# Nanobody design against an Acetobacteraceae RidA family protein

The target is a RidA family protein from Acetobacteraceae, and the sequence used may be a single domain of it.

Target sequence: MMPRALCPSGLSVPVGPYSHAVLAGGLIHVSGLLSLDGDGRLVGAGDAVAQARHIFGLLERILAGSGSDLRHVVKLTFFLTDLRDRFALNQVRSEIFDEWRPASTLVQVAGLIGDGTLMEIEAIATLAESPVS

The binder is a nanobody (VHH) of 122 residues, numbered sequentially along the chain rather than by an antibody scheme.

Starting nanobody: QVQLQESGGGLVQAGGSLRLSCAAAGRTSKIKSVGWFRQAPGKEREFVGTMNRILNVLYYADSVKGRFIISRDNAKNTVYLQMNSLKPEDTAVYYCAASRYFTQKLEEYGYWGQGTQVTVSS

In silico complex, binder last:
Amino acid sequence: MMPRALCPSGLSVPVGPYSHAVLAGGLIHVSGLLSLDGDGRLVGAGDAVAQARHIFGLLERILAGSGSDLRHVVKLTFFLTDLRDRFALNQVRSEIFDEWRPASTLVQVAGLIGDGTLMEIEAIATLAESPVS
Amino acid sequence: QVQLQESGGGLVQAGGSLRLSCAAAGRTSKIKSVGWFRQAPGKEREFVGTMNRILNVLYYADSVKGRFIISRDNAKNTVYLQMNSLKPEDTAVYYCAASRYFTQKLEEYGYWGQGTQVTVSS
């Protein structure tokens, strides 16, 4: 079955040649998300908690528009410019993933796209609904 | 464990406005979504709009988008529904509801208020 690009409503246009999410093999592959609003402007400058919350809000919108939700996230990958921000990030993720916790990778990177972005987060999720017979 | 109470309903002329309030009490720390649903006479309960409490994501039914606005006051543990440009078809009992999930699906809402009547006269 051919991969299918997903176009969730309410998101800014991708800033490059990519899809926000792709469905293939029963998995939703979500592109790395940054703390940007609908106009491409940074949300939460200097505030790792605010950036993490905004990014997870974008993730929720993508998954909801794709037949899924945060309960079905199976993998998270976190790219931080400063590993000290992991504490703020972990505060936010514990609020979201309190019953089921996805597999996780967290690494430091030399830089991210966009001035003031502290983290980039990508995700893989399963579909929330089984086929209706 | 979670108690919800709606207020602010009433009779209003078409084109008018009302603001509904939903006060939450009890153990709200596990609540991830709060929202509004409505039921007109002889019809099924339907989605109006929801708010994600942690992530600030809002969803609205197409029939109310642009006219209804959900907001909150965290100090009062209260969520509001501002209803503008009301139409007779908005007449219904409005319910506040809460869920332990990030969801817009009615069946996943486990806590409900008693409802408040909104009547829009032509």
């Amino acid at each position: 079955m051919m991969p299918r690009a997903l176009c969730p409503s309410g998101l800014s246009v991708p800033v490059g040649p990519y899809s926000h999410a792709v469905l293939a093999g029963g998995l939703i592959h979500v592109s790395g998300l940054l703390s940007l609003d609908g106009d491409g402007r940074l949300v939460g400058a200097g505030d790792a908690v605010a950036q993490a919350r905004h990014i997870f809000g974008l993730l929720e919108r993508i998954l909801a528009g794709s037949g899924s939700d945060l309960r079905h996230v199976v993998k998270l990958t976190f790219f931080l410019t400063d590993l000290r921000d992991r504490f703020a990030l972990n505060q936010v993720r514990s609020e979201i993933f309190d019953e089921w916790r996805p597999a996780s990778t967290l690494v430091q990177v030399a830089g991210l796209i966009g001035d003031g972005t502290l983290m980039e987060i990508e995700a893989i999720a399963t579909l929330a609904e089984s086929p209706v017979s | 464990q979670v108690q919800l109470q709606e207020s602010g309903g009433g009779l209003v002329q078409a084109g008018g406005s009302l603001r509904l309030s939903c006060a939450a009490a009890g153990r709200t720390s596990k609540i991830k979504s709060v929202g509004w649903f409505r039921q007109a006479p002889g019809k099924e309960r339907e989605f109006v709009g929801t708010m994600n409490r942690i992530l600030n994501v809002l969803y609205y039914a197409d029939s109310v988008k642009g006219r209804f606005i959900i907001s909150r006051d965290n100090a009062k543990n209260t969520v509001y529904l501002q209803m503008n440009s009301l139409k007779p078809e908005d007449t219904a009992v409005y319910y506040c509801a809460a869920s332990r999930y990030f969801t817009q699906k009615l069946e996943e809402y486990g806590y409900w208020g008693q409802g408040t009547q909104v009547t829009v006269s032509s």

The site combines helical target residues (Arg53, Phe56, Gly57, Glu60, Arg61, Ala64, Glu95, Ile96) with loop residues (Asp69, Leu70, Arg71, Asp98, Glu99, Ala128). At the start, the nanobody's CDR1 reaches Ile96 and Asp98, CDR2 lies on the helices, and CDR3 spans Glu60, Leu70, Arg71, Ile96 and Glu99.

Every structure and outcome here is computed, with no input from binding measurements. Each candidate adds nanobody substitutions to the running best and is compared with it.

## CDR contacts across the site

Candidate 1 combines p.Lys32Gln, p.Val57Phe and p.Phe102Tyr, and ranks far worse than the start. In the starting design, Lys32 pairs with target Asp98, Val57 rests on target Gly57 and Arg61, and Phe102 meets target Glu60, Leu70 and Ile96. The variant cannot be placed reliably, so lost charge, extra bulk and the new hydroxyl are all possible causes.

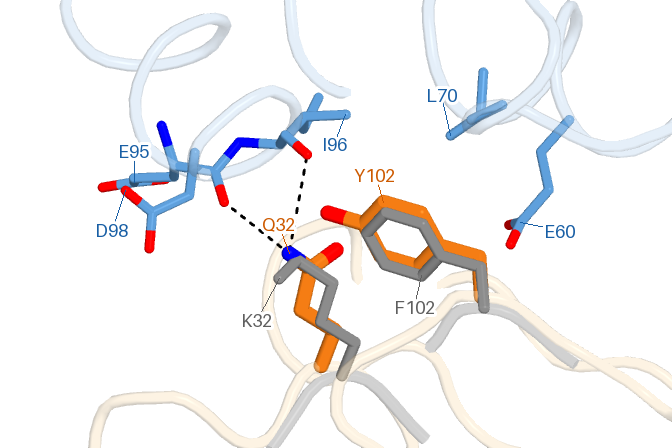
Positions of p.Phe102Tyr and p.Lys32Gln by target Glu60, Leu70, Ile96 and Asp98, with old side chains gray, new ones orange and target residues blue. Each close-up shows one of several predicted models, with close polar atoms joined by dashes; the text goes by what most predictions agree on, which may be fewer bonds.

With p.Leu58Tyr and p.Glu108Asp, candidate 2 ranks better and becomes the running best. Position 58 makes no lasting contact before or after. The shorter Asp108 keeps the salt bridge to target Arg71, though it sits near the like-charged target Asp69. Target Glu60 trades its hydrogen bond with binder Asn52 for one with Tyr59, and binder Leu55 shifts from target Arg53 toward Glu60. This rearrangement may help, but neither substitution can be credited alone.

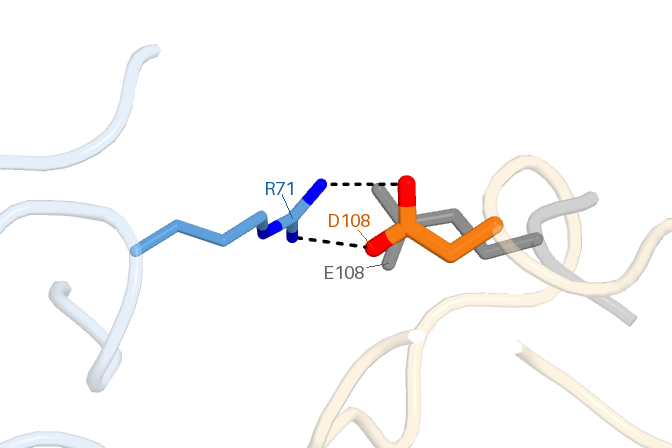
p.Glu108Asp beside target Arg71.

Candidate 3, p.Phe102Gln, ranks worse. Glutamine still touches target Leu70 and Ile96 and adds a hydrogen bond to the Ile96 backbone. However, its position loses contact with target Glu60, and binder Lys32 lifts off Ile96. An amide probably covers this nonpolar patch less well than a ring.

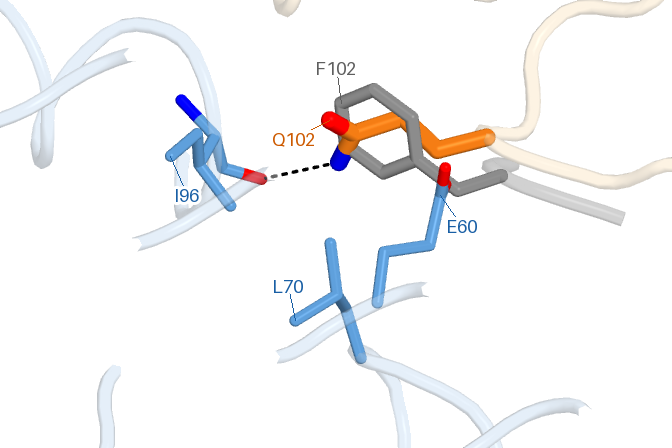
p.Phe102Gln with target Glu60, Leu70 and Ile96.

## The helical face and its charged rim

The pair p.Leu55Thr and p.Val57Thr ranks worse as candidate 4. Both threonines form hydrogen bonds with target Glu60, but position 55 gives up target Ile96, and position 57 leaves target Gly57 and Arg61. The new polar bonds apparently do not repay the lost nonpolar contact.

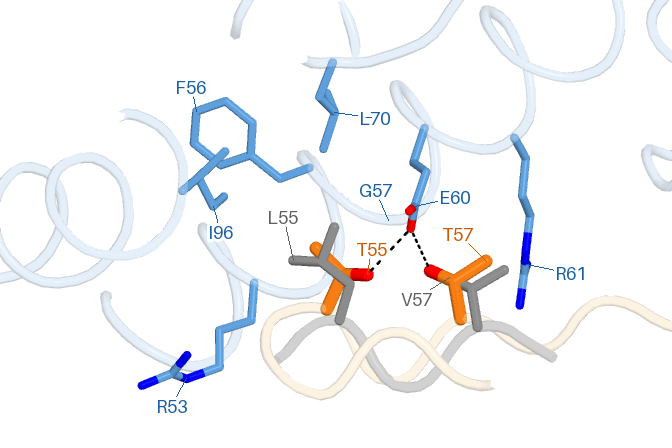
p.Leu55Thr and p.Val57Thr by target Phe56, Gly57, Glu60, Arg61 and Ile96.

Candidate 5 carries p.Leu55Met, p.Tyr101Arg and p.Glu107Tyr, and ranks far worse. In the running best, Leu55 covers target Phe56, Gly57, Glu60 and Ile96, Tyr101 lies against target Arg71, and Glu107 only grazes the target's C-terminal tail. No dependable binding mode emerges. Repulsion between the new arginine and Arg71 is one plausible contributor.

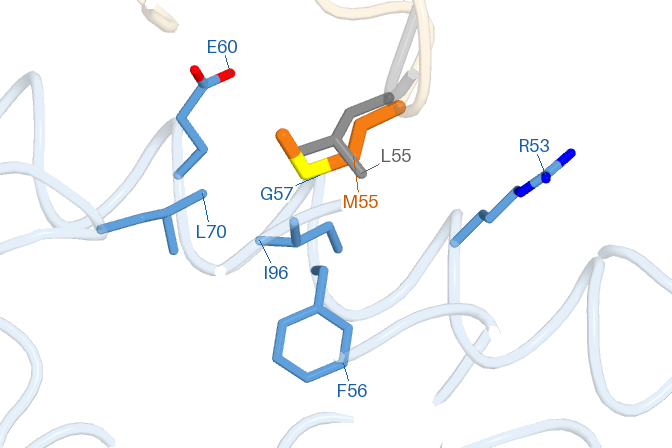
p.Leu55Met near target Phe56, Gly57, Glu60 and Ile96.

For p.Lys30Glu with p.Tyr101Gln, candidate 6, the ranking is far worse. The model is too uncertain to show new contacts. Lys30 only brushes target Asp98 in the running best, but a glutamate could be repelled there, while glutamine removes the ring that rests on target Arg71.

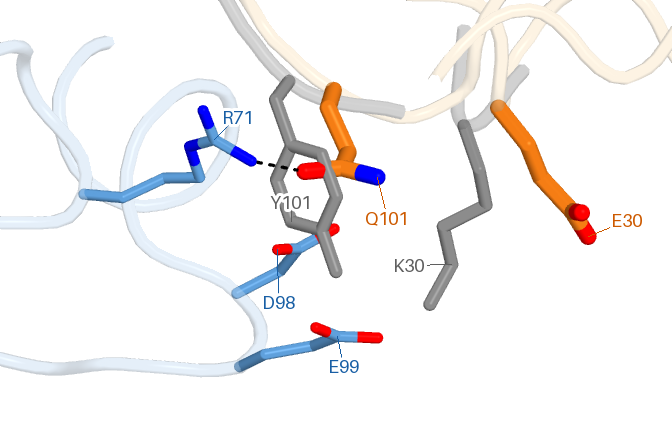
p.Tyr101Gln and p.Lys30Glu with target Arg71, Asp98 and Glu99.

Candidate 7 pairs p.Lys32Asn with p.Thr103Gln and ranks far worse, with no trustworthy placement. Thr103 has little contact with target Arg71, whereas Lys32 both leans on target Ile96 and pairs with Asp98. Short, neutral asparagine is unlikely to do both jobs. That makes it the likelier cause, although it is not tested alone.

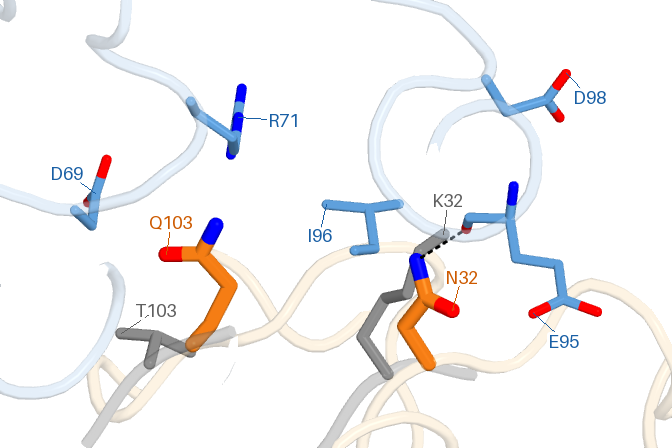
p.Lys32Asn and p.Thr103Gln near target Arg71, Ile96 and Asp98.

Together, p.Asn52Leu, p.Tyr101Phe and p.Asp108Thr rank better, making candidate 8 the running best. Leu52 settles against target Glu60, which the asparagine hardly reaches, and Phe101 stays on target Arg71 without a hydroxyl. Thr108 drops both the Arg71 salt bridge and the proximity to target Asp69, while binder Tyr59 leaves target Ala64. Closer packing at position 52 may explain the gain, but the three effects cannot be separated.

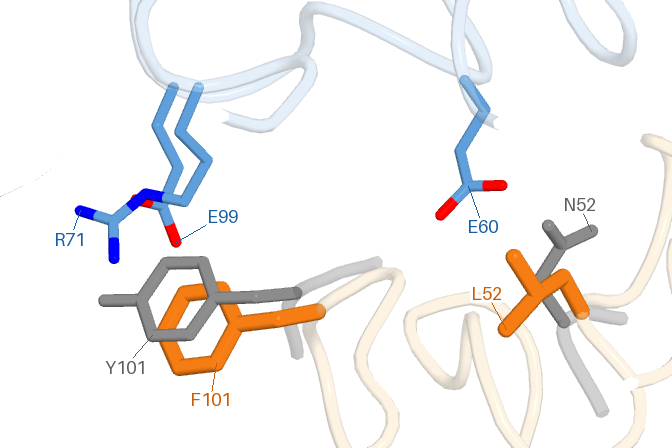
p.Tyr101Phe and p.Asn52Leu with target Glu60, Arg71 and Glu99.

## CDR2 along the target helices

Candidate 9 introduces p.Ile54Asn and p.Gln104Met, and ranks far worse. Ile54 fits against target Arg53, Glu95 and Ile96, while asparagine merely skims Arg53. Position 104 loses only a faint contact with target Ala64. Binder Lys32 also slips off Ile96, and binder Arg100 loses its salt bridge to target Glu99, suggesting a disturbance beyond CDR2.

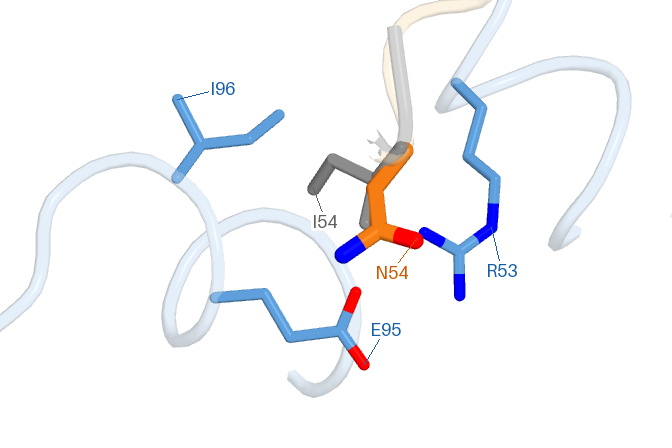
p.Ile54Asn by target Arg53, Glu95 and Ile96.

On its own, p.Ile54Glu ranks worse in candidate 10. Glutamate makes only glancing contact with target Arg53 and Glu95, and forms no salt bridge with the arginine. Binder Lys32 again leaves target Ile96, and binder Arg100 replaces it as the partner of target Asp98. Both polar replacements suggest that position 54 supplies nonpolar bulk that steadies neighboring contacts.

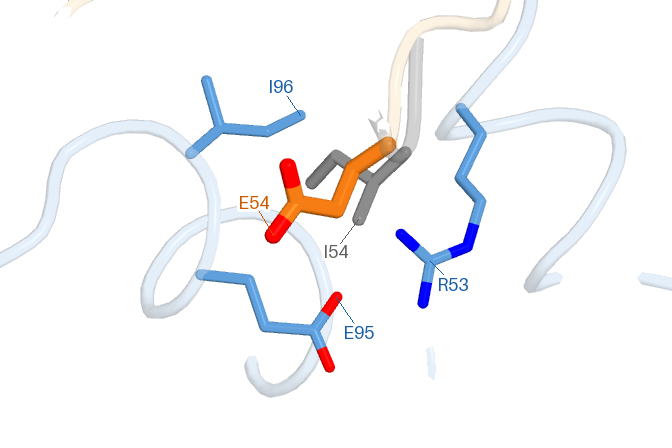
p.Ile54Glu by target Arg53, Glu95 and Ile96.

Candidate 11, with p.Tyr58Phe and p.Tyr59Ile, ranks far worse and has no well-defined position on the target. Tyr58 scarcely meets target Arg61, but Tyr59 lies against target Glu60 and donates a hydrogen bond to it. Isoleucine cannot make that bond, which points tentatively to position 59.

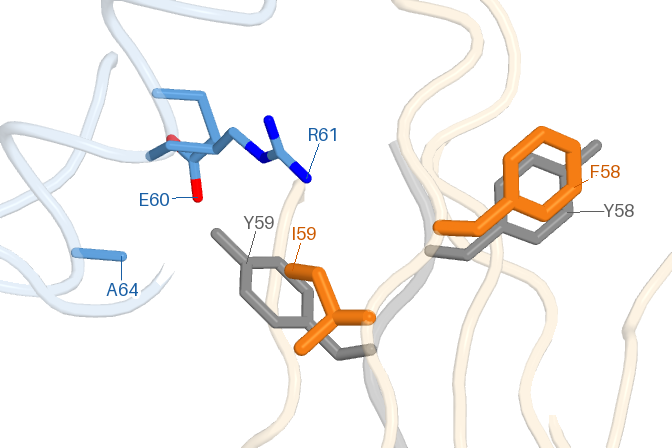
p.Tyr59Ile and p.Tyr58Phe near target Glu60, Arg61 and Ala64.

The single substitution p.Tyr59Trp, candidate 12, also ranks far worse. The larger ring rests on target Arg61 and Ala64, abandoning both the packing and the hydrogen bond with target Glu60. Aromatic character alone seems insufficient, and the reach of tyrosine's hydroxyl probably matters.

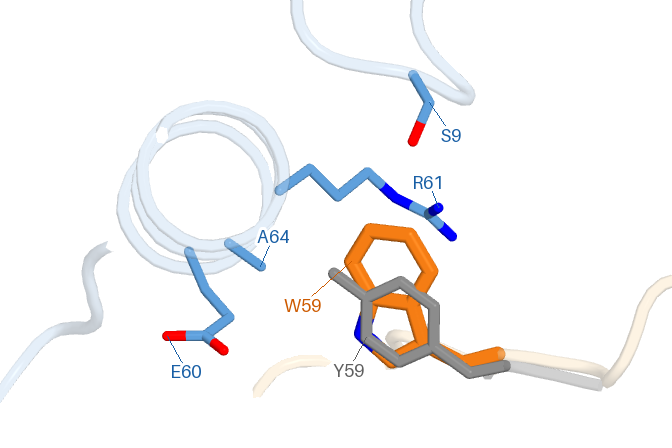
p.Tyr59Trp with target Ser9, Glu60, Arg61 and Ala64.

Candidate 13 brings together p.Leu55His, p.Arg100Lys and p.Phe101Leu, and ranks far worse. It alters the contacts with the patch around target Phe56, with Glu99 and with Arg71 all at once. A polar histidine may fit that patch poorly, but without a credible complex the cause stays open.

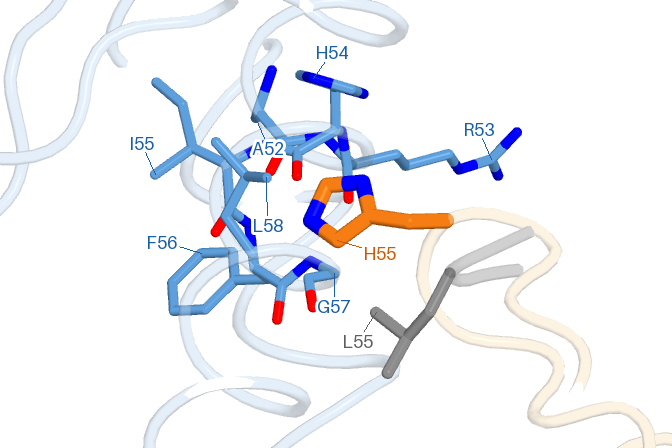
p.Leu55His laid onto the earlier design's pose, beside target residues Ala52 to Leu58.

With p.Leu55Val and p.Arg100Leu, candidate 14 ranks about level with the running best and is not carried forward. Valine loses target Glu60 but keeps Phe56, Gly57 and Ile96, and the binder's Ile54 backbone gains a hydrogen bond to target Arg53. Leu100 gives up the salt bridge to target Glu99. Unless these effects cancel, a smaller branched residue is tolerated at 55 and the bridge is dispensable.

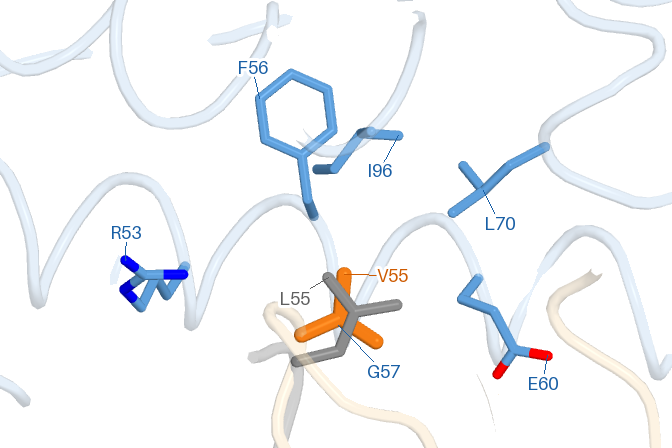
p.Leu55Val near target Phe56, Gly57, Glu60 and Ile96.

## Contacts with target Arg71, Leu70 and Glu60

Candidate 15, p.Thr108Asp, ranks better and takes over as the running best. Threonine has no stable partner, whereas aspartate restores the salt bridge to target Arg71. This isolates a benefit of the acidic side chain and suggests that candidate 8 gains despite losing it.

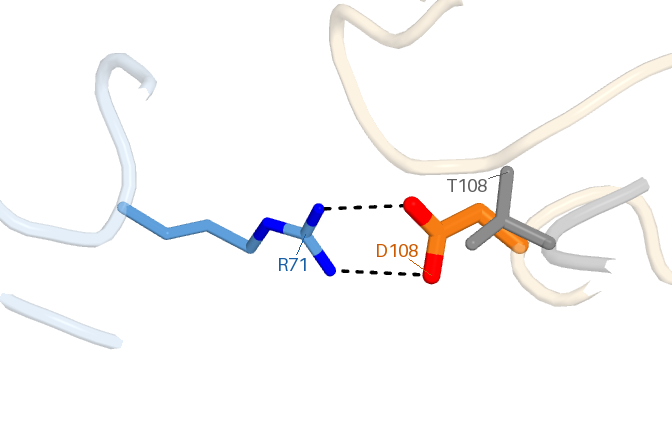
p.Thr108Asp beside target Arg71.

Combining p.Phe102Leu with p.Asp108Ala, candidate 16 ranks far worse. Alanine removes the salt bridge to target Arg71. Leucine still touches target Leu70 and Ile96, so the contacts show no clear defect there, though it offers less surface than phenylalanine. The lost bridge probably accounts for at least part of the drop.

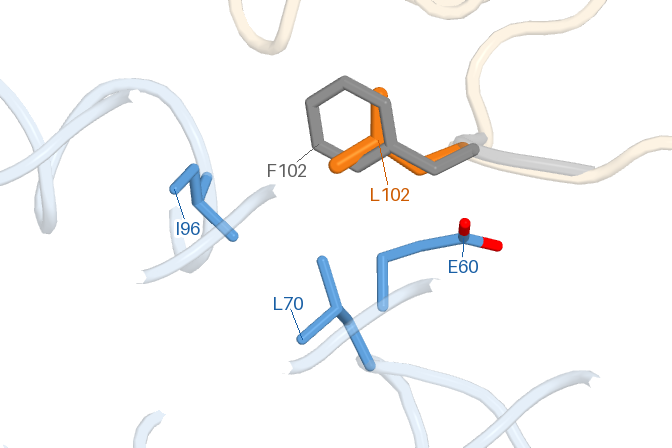
p.Phe102Leu with target Glu60, Leu70 and Ile96.

With p.Tyr59Ser, candidate 17 ranks worse. Serine has a hydroxyl but makes no sustained contact, presumably because it is too short to reach target Glu60. Like isoleucine and tryptophan, it does not reproduce tyrosine's combination of packing and hydrogen bonding.

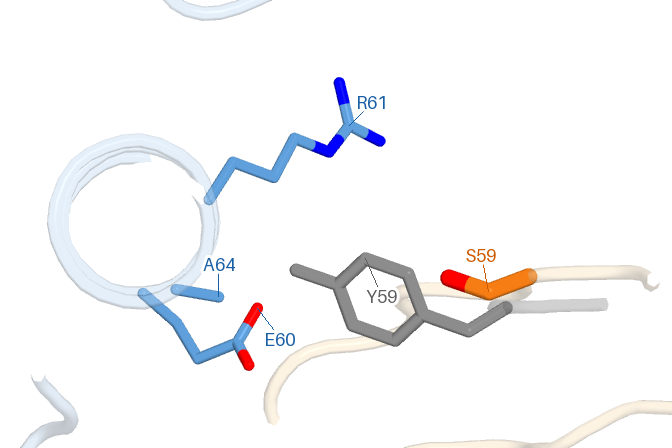
p.Tyr59Ser near target Glu60, Arg61 and Ala64.

## The complete interface

Candidate 15 is the best design overall. It ranks far better than the start and has a confidently predicted interface. Its net substitutions are p.Asn52Leu, p.Leu58Tyr, p.Tyr101Phe and p.Glu108Asp.

Final nanobody: QVQLQESGGGLVQAGGSLRLSCAAAGRTSKIKSVGWFRQAPGKEREFVGTMLRILNVYYYADSVKGRFIISRDNAKNTVYLQMNSLKPEDTAVYYCAASRFFTQKLEDYGYWGQGTQVTVSS

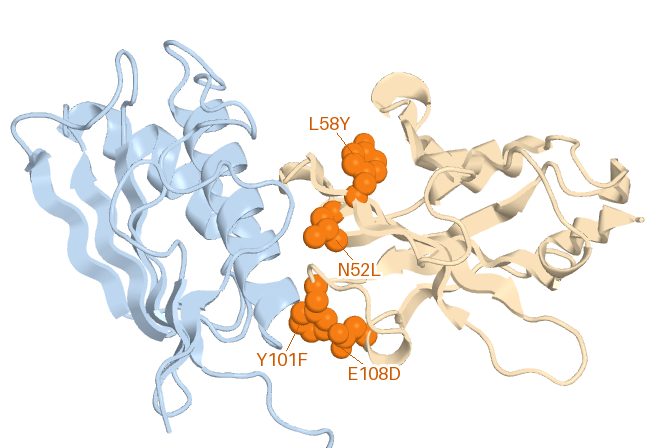
The final complex, with the target pale blue, the nanobody pale orange and side chains that differ from the start as orange spheres.

The predictions favor a nonpolar center on the binder: Ile54 against target Arg53, Glu95 and Ile96, leucine or perhaps valine at 55 over target Phe56 and Gly57, and Phe102 on target Leu70 and Ile96. Binder Val57 and Leu52 extend this surface, with less direct support.

Around that center, they favor Tyr59 bonded to target Glu60 and Asp108 paired with target Arg71. Combined substitutions also point to keeping an aromatic ring at 101 against Arg71, and Lys32 against target Ile96 and Asp98. The bridge from binder Arg100 to target Glu99 looks less important.

The changes they disfavor are polar replacements at binder positions 54, 55 and 102, even where these add hydrogen bonds, along with replacing Tyr59 or removing the charge at 108.